Side-chain recognition between a minibinder and ureidoglycolate hydrolase

The starting design was a 67-residue minibinder modelled against ureidoglycolate hydrolase from Acidobacteriota, whose sequence here may represent a single domain of the enzyme. Nothing in this account was measured: every structure and every effect on binding is a computed prediction.

Target sequence: MNVVRLKVQPMTRESFAPFGVLIDSRGSVEIDLGEGRPSLTGATSEWRPLRFDFMARHKRTMQVFSPLASSASIIAVAPPNDADAPEVEKILAFLVDGRLPYAYHKGTWHTPPFPVKEWSSYLVVDRAGTLDDDWELVDLKATHQKVFEIEL

Starting design: DPERRQRRFRRAVRAFVEQYLPGWRIEPVGDDPSALLLVSSSGRRILVELDIDASWDGMDYFSIREV

The two are predicted to dock like this:
């Protein structure tokens, strides 16, 4: 089993573009929820070591994370693809500014946010029912014999 | 630890109110530590509830509904 080390980088519109949209303007951003009604859900994450061996995707909806209380976090992402697993060589880690929302493209592989401090929280917008019927989770330790560590 | 998760939920609800609902009050829902009621001065009410039985890698979820 191999440990892959990812250097965290700042999130910009350009650097995040393969994975989603950084919402950093006063203009509007269209969020494609596919067929269905929007859902607004609160989420909170507890600090944990910057290590993961799984990723998930939602193929039928974009998903917005809007930080609460200036919650800064780290995320790991891979671009959408037509395979059953992320392209591991395209996994990147980003530092998320706790003041700006971001949205994943449909199919972007991702982890839950890793809080920078003790915890983080978000409002999440996606298609209602997504966690019931549009949730693909891949164990990268099982499929690729890899575990990922994120370096600040 | 359910009690720690419930404390984080309450902190997150406070952040939600401060950021989006300035001036709203936060009220308990009976003795349920996983539920809070948000009330505006005009009488609008939003129920927020922690899903104590669901989590993903340390991430908890709470619903937000006007009632």
């Amino acid at each position: 089993m191999n440990v892959v080390r990812l250097k965290v980088q700042p999130m910009t519109r350009e650097s995040f573009a393969p994975f989603g949209v950084l919402i950093d303007s006063r203009g509007s951003v269209e969020i494609d929820l596919g067929e269905g009604r929007p859902s607004l859900t609160g989420a909170t994450s507890e600090w944990r070591p910057l290590r993961f061996d799984f990723m998930a995707r939602h193929k039928r909806t974009m998903q917005v994370f809007s930080p609460l209380a200036s919650s800064a976090s780290i995320i790991a992402v891979a671009p959408p693809n037509d395979a059953d697993a992320p392209e591991v060589e395209k996994i990147l880690a980003f530092l998320v500014d706790g003041r700006l929302p971001y949205a994943y493209h449909k199919g972007t592989w991702h982890t839950p946010p890793f809080p920078v401090k003790e915890w983080s929280s978000y409002l999440v917008v996606d298609r209602a029912g997504t966690l019931d019927d549009d949730w693909e989770l891949v164990d990268l330790k099982a499929t690729h014999q890899k575990v990922f560590e994120i370096e600040l | 630890d359910p009690e720690r998760r419930q404390r984080r939920f309450r902190r997150a609800v406070r952040a939600f109110v401060e950021q989006y609902l300035p001036g709203w009050r936060i009220e308990p829902v009976g003795d349920d530590p996983s539920a809070l009621l948000l009330v505006s001065s005009s009488g609008r009410r939003i129920l927020v509830e922690l899903d104590i039985d669901a989590s993903w890698d340390g991430m908890d979820y709470f619903s937000i509904r006007e009632v």

The binder met the target with a strand, a loop and a helix. Its fourth strand ran alongside a target strand, with binder Asp60 and Phe62 making backbone hydrogen bonds to target Thr44 and Gly42, respectively. Along this seam, binder Met59 lay against target Ala43, Phe65 and Pro112, binder Tyr61 against target Thr41 and Leu131, and binder Ile64 against target Leu40. In the preceding loop, binder Trp56 nestled among target Phe54, Ala56, His110, Thr111, Pro112, Trp135 and Leu137, while binder Asp57 paired with target Arg48.

The binder's first helix covered an adjoining surface. Its Arg4 and Arg8 formed salt bridges with target Glu46, and its Arg11 rested on target Trp119. Farther along, binder Phe16, Gln19 and Tyr20 gathered around target Leu68 and Leu123.

Step 1. The mutation F16Y added a hydroxyl to binder Phe16, a helix residue that rested on target Leu123. Predicted binding was greatly reduced, and the starting design was kept. The tyrosine lay against target Leu68 instead. Binder Gln19 and Tyr20 lost their contacts with the target's leucines, although binder Ala12 and Ala15 now reached target Trp119. The longer, more polar side chain probably fitted this nonpolar patch poorly and displaced its neighbours.

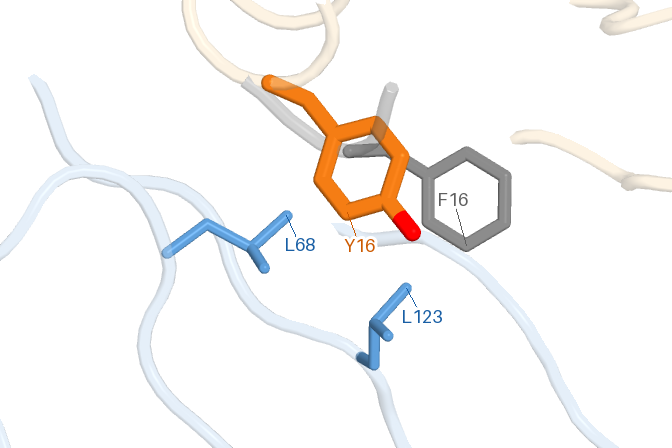
F16Y beside target Leu68 and Leu123, with the old side chain in gray, the new one in orange and the target's residues in blue. Here and below, any dashes link polar atoms that lie close in one sampled model; the text counts only contacts that most of the models share.

Step 2. One helical turn away, Y20R replaced binder Tyr20, which hydrogen-bonded to target Ser66 and covered target Leu68 and Leu123. The result was a large reduction in predicted binding, and the tyrosine stayed. Arginine only grazed target Pro67, and binder Phe16 shifted from target Leu123 to Leu68. Tyrosine offers a broad nonpolar face with a hydrogen-bonding tip, and a flexible, charged chain was apparently a poor substitute over two leucines.

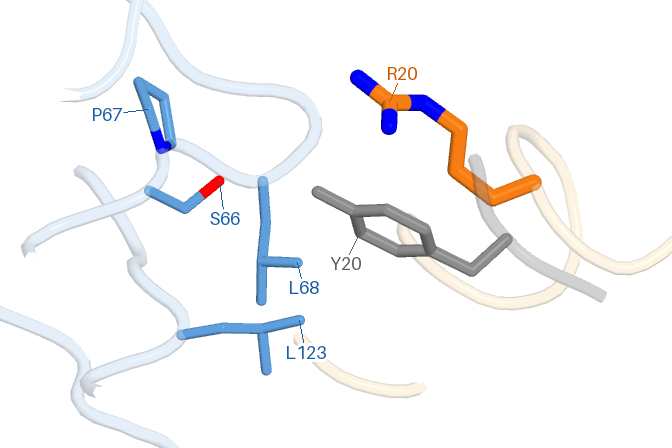
Y20R with target Ser66, Pro67, Leu68 and Leu123.

Step 3. In the binder's fourth strand, F62S shortened Phe62, which lay over target Gly42 and Ala43 and shared a backbone hydrogen bond with the glycine. Predicted binding was sharply reduced, so the mutation was dropped. The variant could not be placed reliably on the target, leaving no new contacts to examine. Aromatic rings often shelter a glycine on a neighbouring strand, and serine was probably too small and polar to provide that cover.

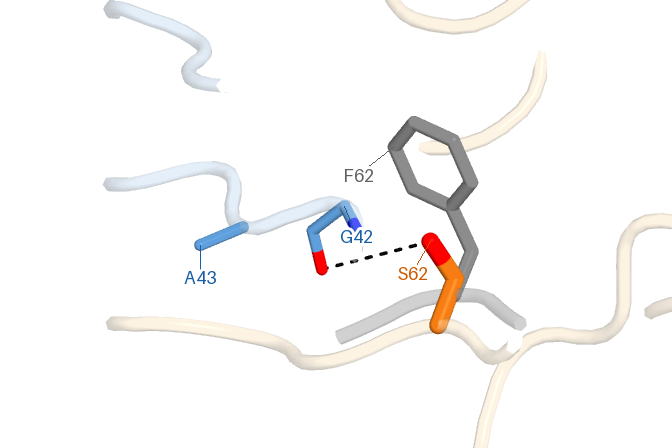
F62S with target Gly42 and Ala43.

Step 4. Two mutations, D57A and Y61R, were made together. Binder Asp57 had touched target Phe54 and held target Arg48 through a salt bridge and a backbone hydrogen bond, while binder Tyr61 had leaned on target Thr41 and Leu131. Predicted binding improved, and the double mutant became the best design so far. Binder Ala57 gave up the salt bridge but kept the backbone bond and touched target Pro112. Binder Arg61 hydrogen-bonded to target Thr41 and the backbone of target Gly42, and lay against target Ala43, Val124 and Leu131. In addition, binder Phe16 gained contact with target Leu68, and binder Ile64 with target Thr41. Arginine's hydrocarbon stem and hydrogen-donating tip plausibly suited this mixed surface, but neither mutation was tested alone, so the credit belongs to the pair.

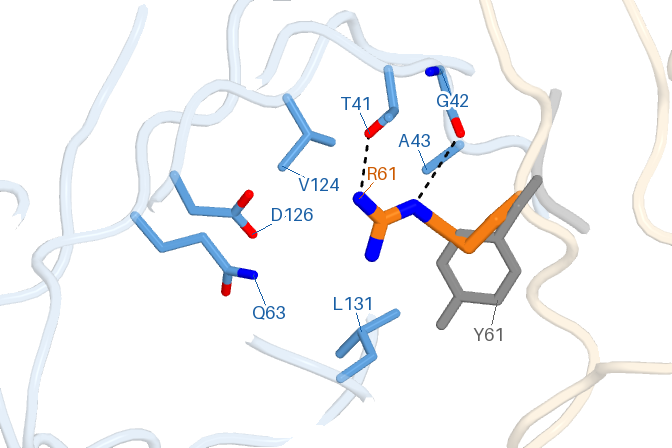
Y61R among target Thr41, Gly42, Ala43, Gln63, Val124, Asp126 and Leu131.

Step 5. R8K exchanged one positive side chain for another. In the best design so far, binder Arg8 formed a salt bridge with target Glu46 and also touched target Thr44, Ser45 and Trp119. The exchange greatly reduced predicted binding and was not kept. Lysine still reached target Thr44 and Glu46, but the salt bridge and the other contacts were gone. Charge alone seemed insufficient here, perhaps because arginine's flat guanidinium group can pair with a carboxylate while lying against an aromatic ring.

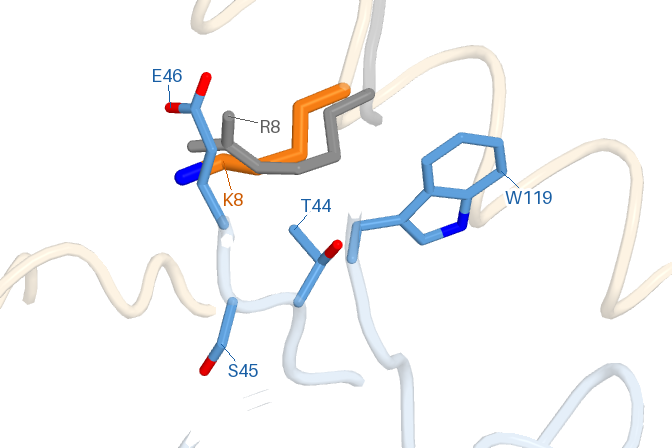
R8K with target Thr44, Ser45, Glu46 and Trp119.

Step 6. With F62Y, a hydroxyl was added to the binder ring that covered target Gly42 and Ala43. Predicted binding was much reduced, and phenylalanine was retained. The tyrosine preserved the backbone hydrogen bond and the contact with target Gly42, losing only that with target Ala43. So modest a change hardly explains the size of the effect, though the hydroxyl may have been difficult to accommodate near target Leu68 and Leu123.

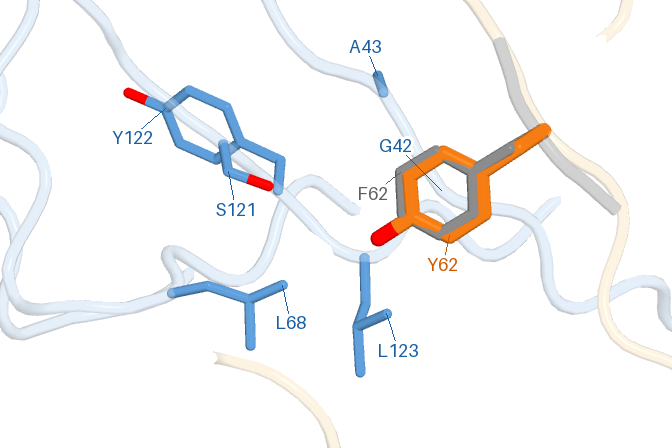
F62Y with target Gly42, Ala43, Leu68, Ser121, Tyr122 and Leu123.

Step 7. This step combined F9V in the helix with A57Y in the loop. Binder Phe9 had only brushed target Thr44, whereas binder Ala57 touched target Pro112 and bonded through its backbone to target Arg48. Together the mutations strongly reduced predicted binding, and both were discarded. The valine remained at the margin of the interface, and the tyrosine traded the alanine's contacts for one with target Phe54. Farther along, binder Arg61 lost target Gly42 and Val124, and binder Ile64 lost target Thr41. A bulky loop residue may have disturbed the adjoining strand, although the valine, which is less at home in a helix, could also have contributed.

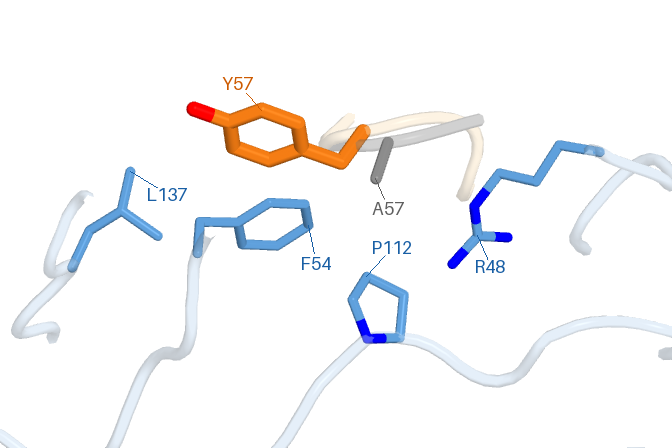
A57Y with target Arg48, Phe54, Pro112 and Leu137.

Step 8. The mutation I64H put an imidazole ring where binder Ile64 had rested against target Thr41. Predicted binding was reduced by a wide margin, and the best design so far stood. No dependable arrangement of the complex emerged. Isoleucine is nonpolar and favors strand geometry, so the more polar histidine may have weakened both the contact and the strand that presented it.

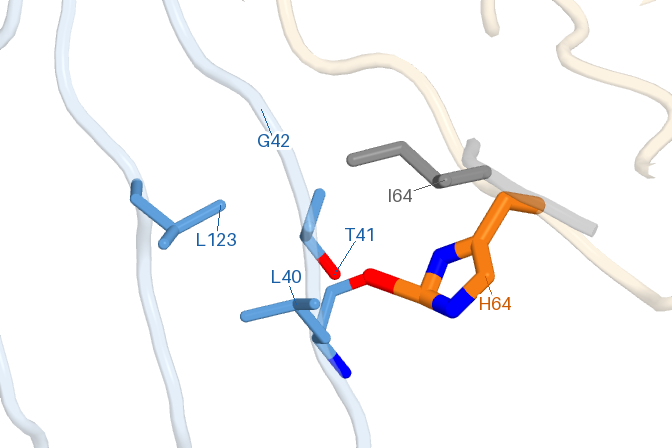
I64H with target Leu40, Thr41, Gly42 and Leu123.

Step 9. A15L enlarged binder Ala15, a helix residue in only glancing contact with target Leu68 and Ala69. This reduced predicted binding, and the alanine was kept. The leucine did settle against target Ala69, but neighbouring binder Phe16 lost its contact with target Leu68. The added bulk seems to have gained one contact at the expense of the helix's existing fit.

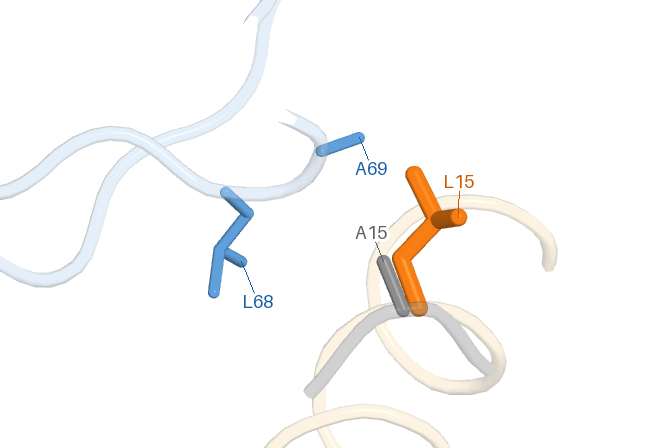
A15L beside target Leu68 and Ala69.

Step 10. R8S and F16I altered two helix positions at once. Binder Arg8 had spanned target Thr44, Ser45, Glu46 and Trp119, and binder Phe16 had bridged target Leu68 and Leu123. A large reduction in predicted binding followed, and neither mutation was carried forward. Serine reached only target Glu46, with a hydrogen bond in place of the salt bridge, and isoleucine touched only target Leu68. Binder Tyr20 also came away from target Leu123, while binder Gln19 and Arg61 each lost a hydrogen bond to the target's backbone. Given step 5, removing the arginine could account for much of the loss, so the isoleucine's share remained uncertain.

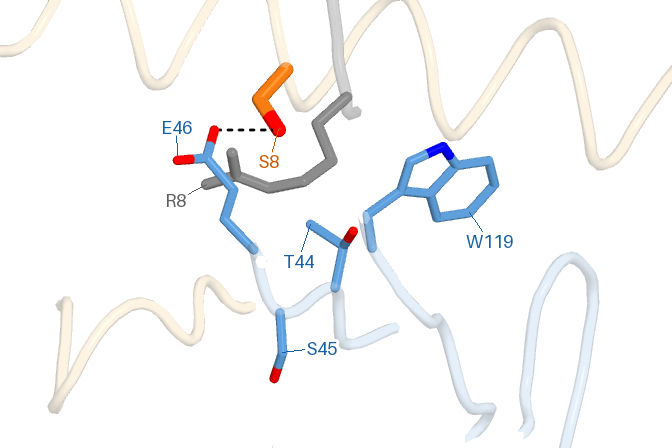
R8S with target Thr44, Ser45, Glu46 and Trp119.

Step 11. The mutations Q19M and G58N came as a pair. Binder Gln19 had hydrogen-bonded to the backbone of target Ala69, and binder Gly58 had shared a backbone hydrogen bond with target Glu46. Predicted binding was greatly reduced, and the pair was set aside. Methionine lay on target Leu68 without replacing the glutamine's hydrogen bond, whereas asparagine kept the backbone bond and added contact with target Glu46. The lost polar bond may have mattered, or the loop may have needed glycine's conformational freedom; this step could not separate the two.

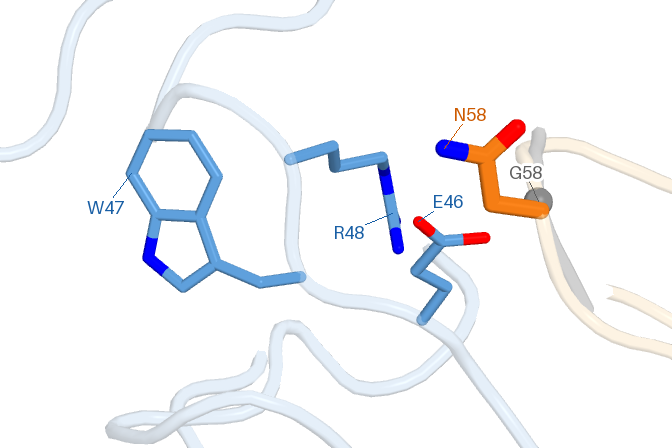
G58N with target Glu46, Trp47 and Arg48.

Step 12. A54F introduced an aromatic ring at binder Ala54, a loop residue with no persistent contact with the target. Predicted binding was improved, and the mutation joined D57A and Y61R in the best design so far. The new ring lay against target Leu131 and Trp135, while binder Ala57 shifted its contact from target Pro112 to Arg48. The phenylalanine probably extended the nonpolar area already covered by binder Trp56 and the stem of binder Arg61, reaching surface that a methyl group could not.

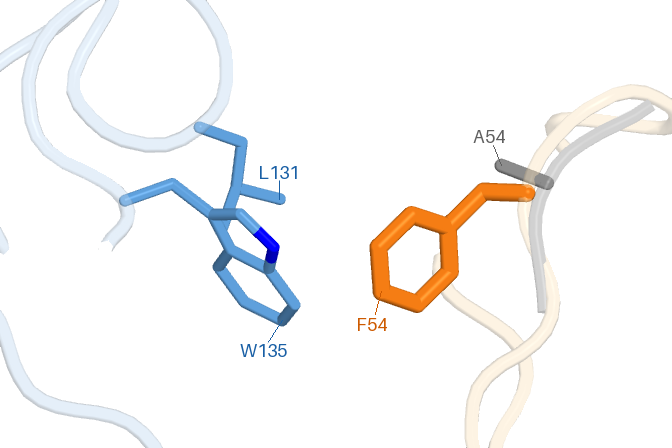
A54F beside target Leu131 and Trp135.

Step 13. Near the start of the helix, R4Q neutralized binder Arg4, which had a salt bridge to target Glu46. Predicted binding was essentially unchanged, and the best design so far kept its arginine. Glutamine found no lasting partner on the target. Binder Gly58 also lost its backbone bond to target Glu46, while binder Ala12 gained contact with target Thr44. This salt bridge appeared dispensable, perhaps because binder Arg8 already engaged the same carboxylate.

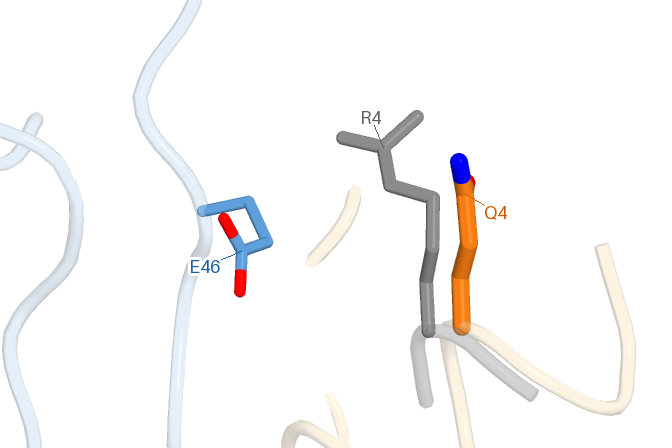
R4Q with target Glu46.

Step 14. F62D placed a carboxylate at binder position 62, where the phenyl ring had lain on target Gly42 and the backbone had bonded to it. The mutation severely reduced predicted binding and was rejected. The modelled variant had no reliable position on the target. Aspartate is costly to shield from water and poorly suited to strands. Taken with serine and tyrosine, it suggested that this site preferred a sizeable side chain with no polar group.

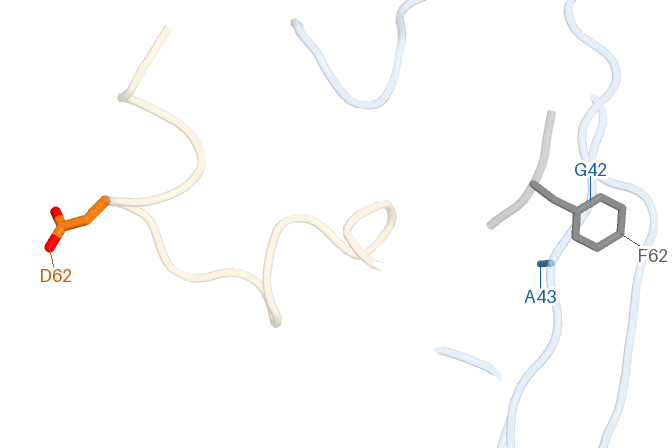
F62D, with the variant laid onto the earlier design's pose, beside target Gly42 and Ala43.

Step 15. Here Y20R was combined with F54Y. Binder Tyr20 had covered target Leu68 and Leu123, and binder Phe54 had touched target Leu131 and Trp135. Predicted binding was reduced far below that of the best design so far, which was retained. The complex was too uncertain for contacts to be assigned. Because Y20R alone had been very damaging in step 2, it was probably a sufficient cause, and little could be concluded about tyrosine at binder position 54.

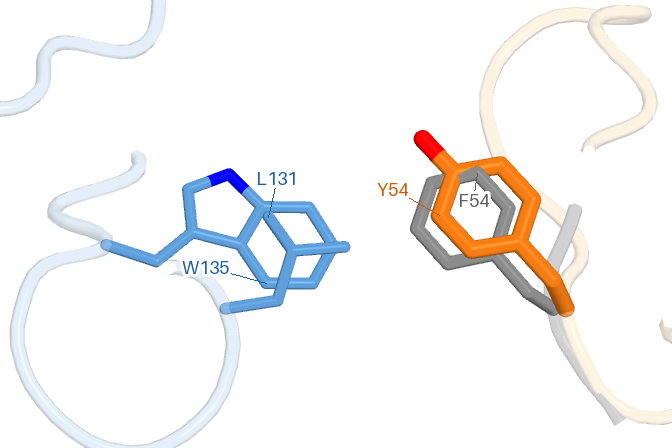
F54Y with target Leu131 and Trp135.

Step 16. The mutation F16L substituted an aliphatic side chain for binder Phe16, then in contact with target Leu68 and Leu123. It improved predicted binding and was carried forward. The leucine rested on target Leu123 alone, so added contacts do not explain the gain. A smaller nonpolar residue that favors helices may simply have fitted more comfortably. That reading also agrees with the variants carrying the larger, more polar tyrosine and the beta-branched isoleucine, though the latter was never tested alone.

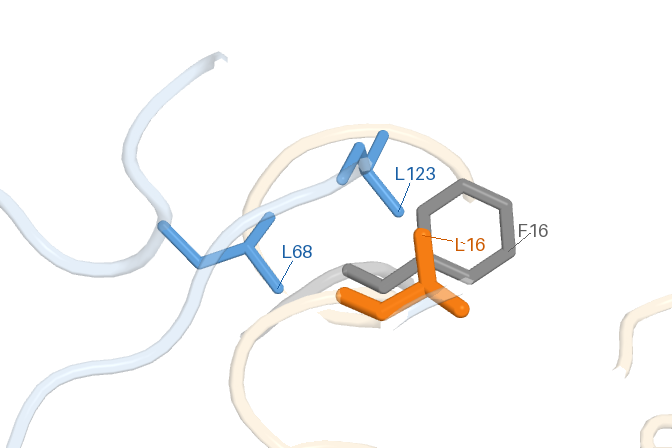
F16L beside target Leu68 and Leu123.

The best design overall came from step 16 and carried F16L, A54F, D57A and Y61R. Its predicted binding was greatly improved over that of the starting design, and its interface was modelled with confidence.

Final design: DPERRQRRFRRAVRALVEQYLPGWRIEPVGDDPSALLLVSSSGRRILVELDIDFSWAGMDRFSIREV

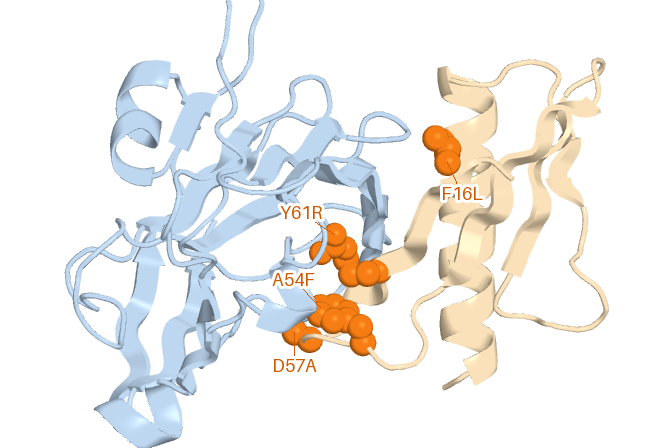
The whole final complex, with the target in pale blue, the binder in pale orange and the side chains that differ from the start as orange spheres.

Against this target, the predictions favored a binder strand paired with the backbone of target Gly42 and Thr44, bearing phenylalanine at position 62 and isoleucine at 64. Binder Arg61, supplying both hydrogen bonds and nonpolar contact, was favored in combination with a small alanine at 57. In the loop, a phenylalanine at binder position 54 usefully covered target Leu131 and Trp135. Binder Trp56 and Met59 sat in the interface of both the starting and final designs but were never varied, so their importance was inferred from structure alone.

On the binder's helix, the predictions favored arginine at position 8 for target Glu46, leucine at 16 for target Leu123, and tyrosine at 20 across target Leu68 and Leu123, while position 4 tolerated glutamine. They argued against polar or charged groups at binder position 62, histidine at 64, lysine at 8, leucine at 15, tyrosine at 16 and arginine at 20. Keeping binder Gln19 and Gly58, and avoiding bulk at 57, also looked prudent, although that evidence came only from paired mutations. Even an added hydroxyl at position 16 or 62 carried a large predicted cost, so chemical resemblance between side chains was a poor guide to what this surface would accept.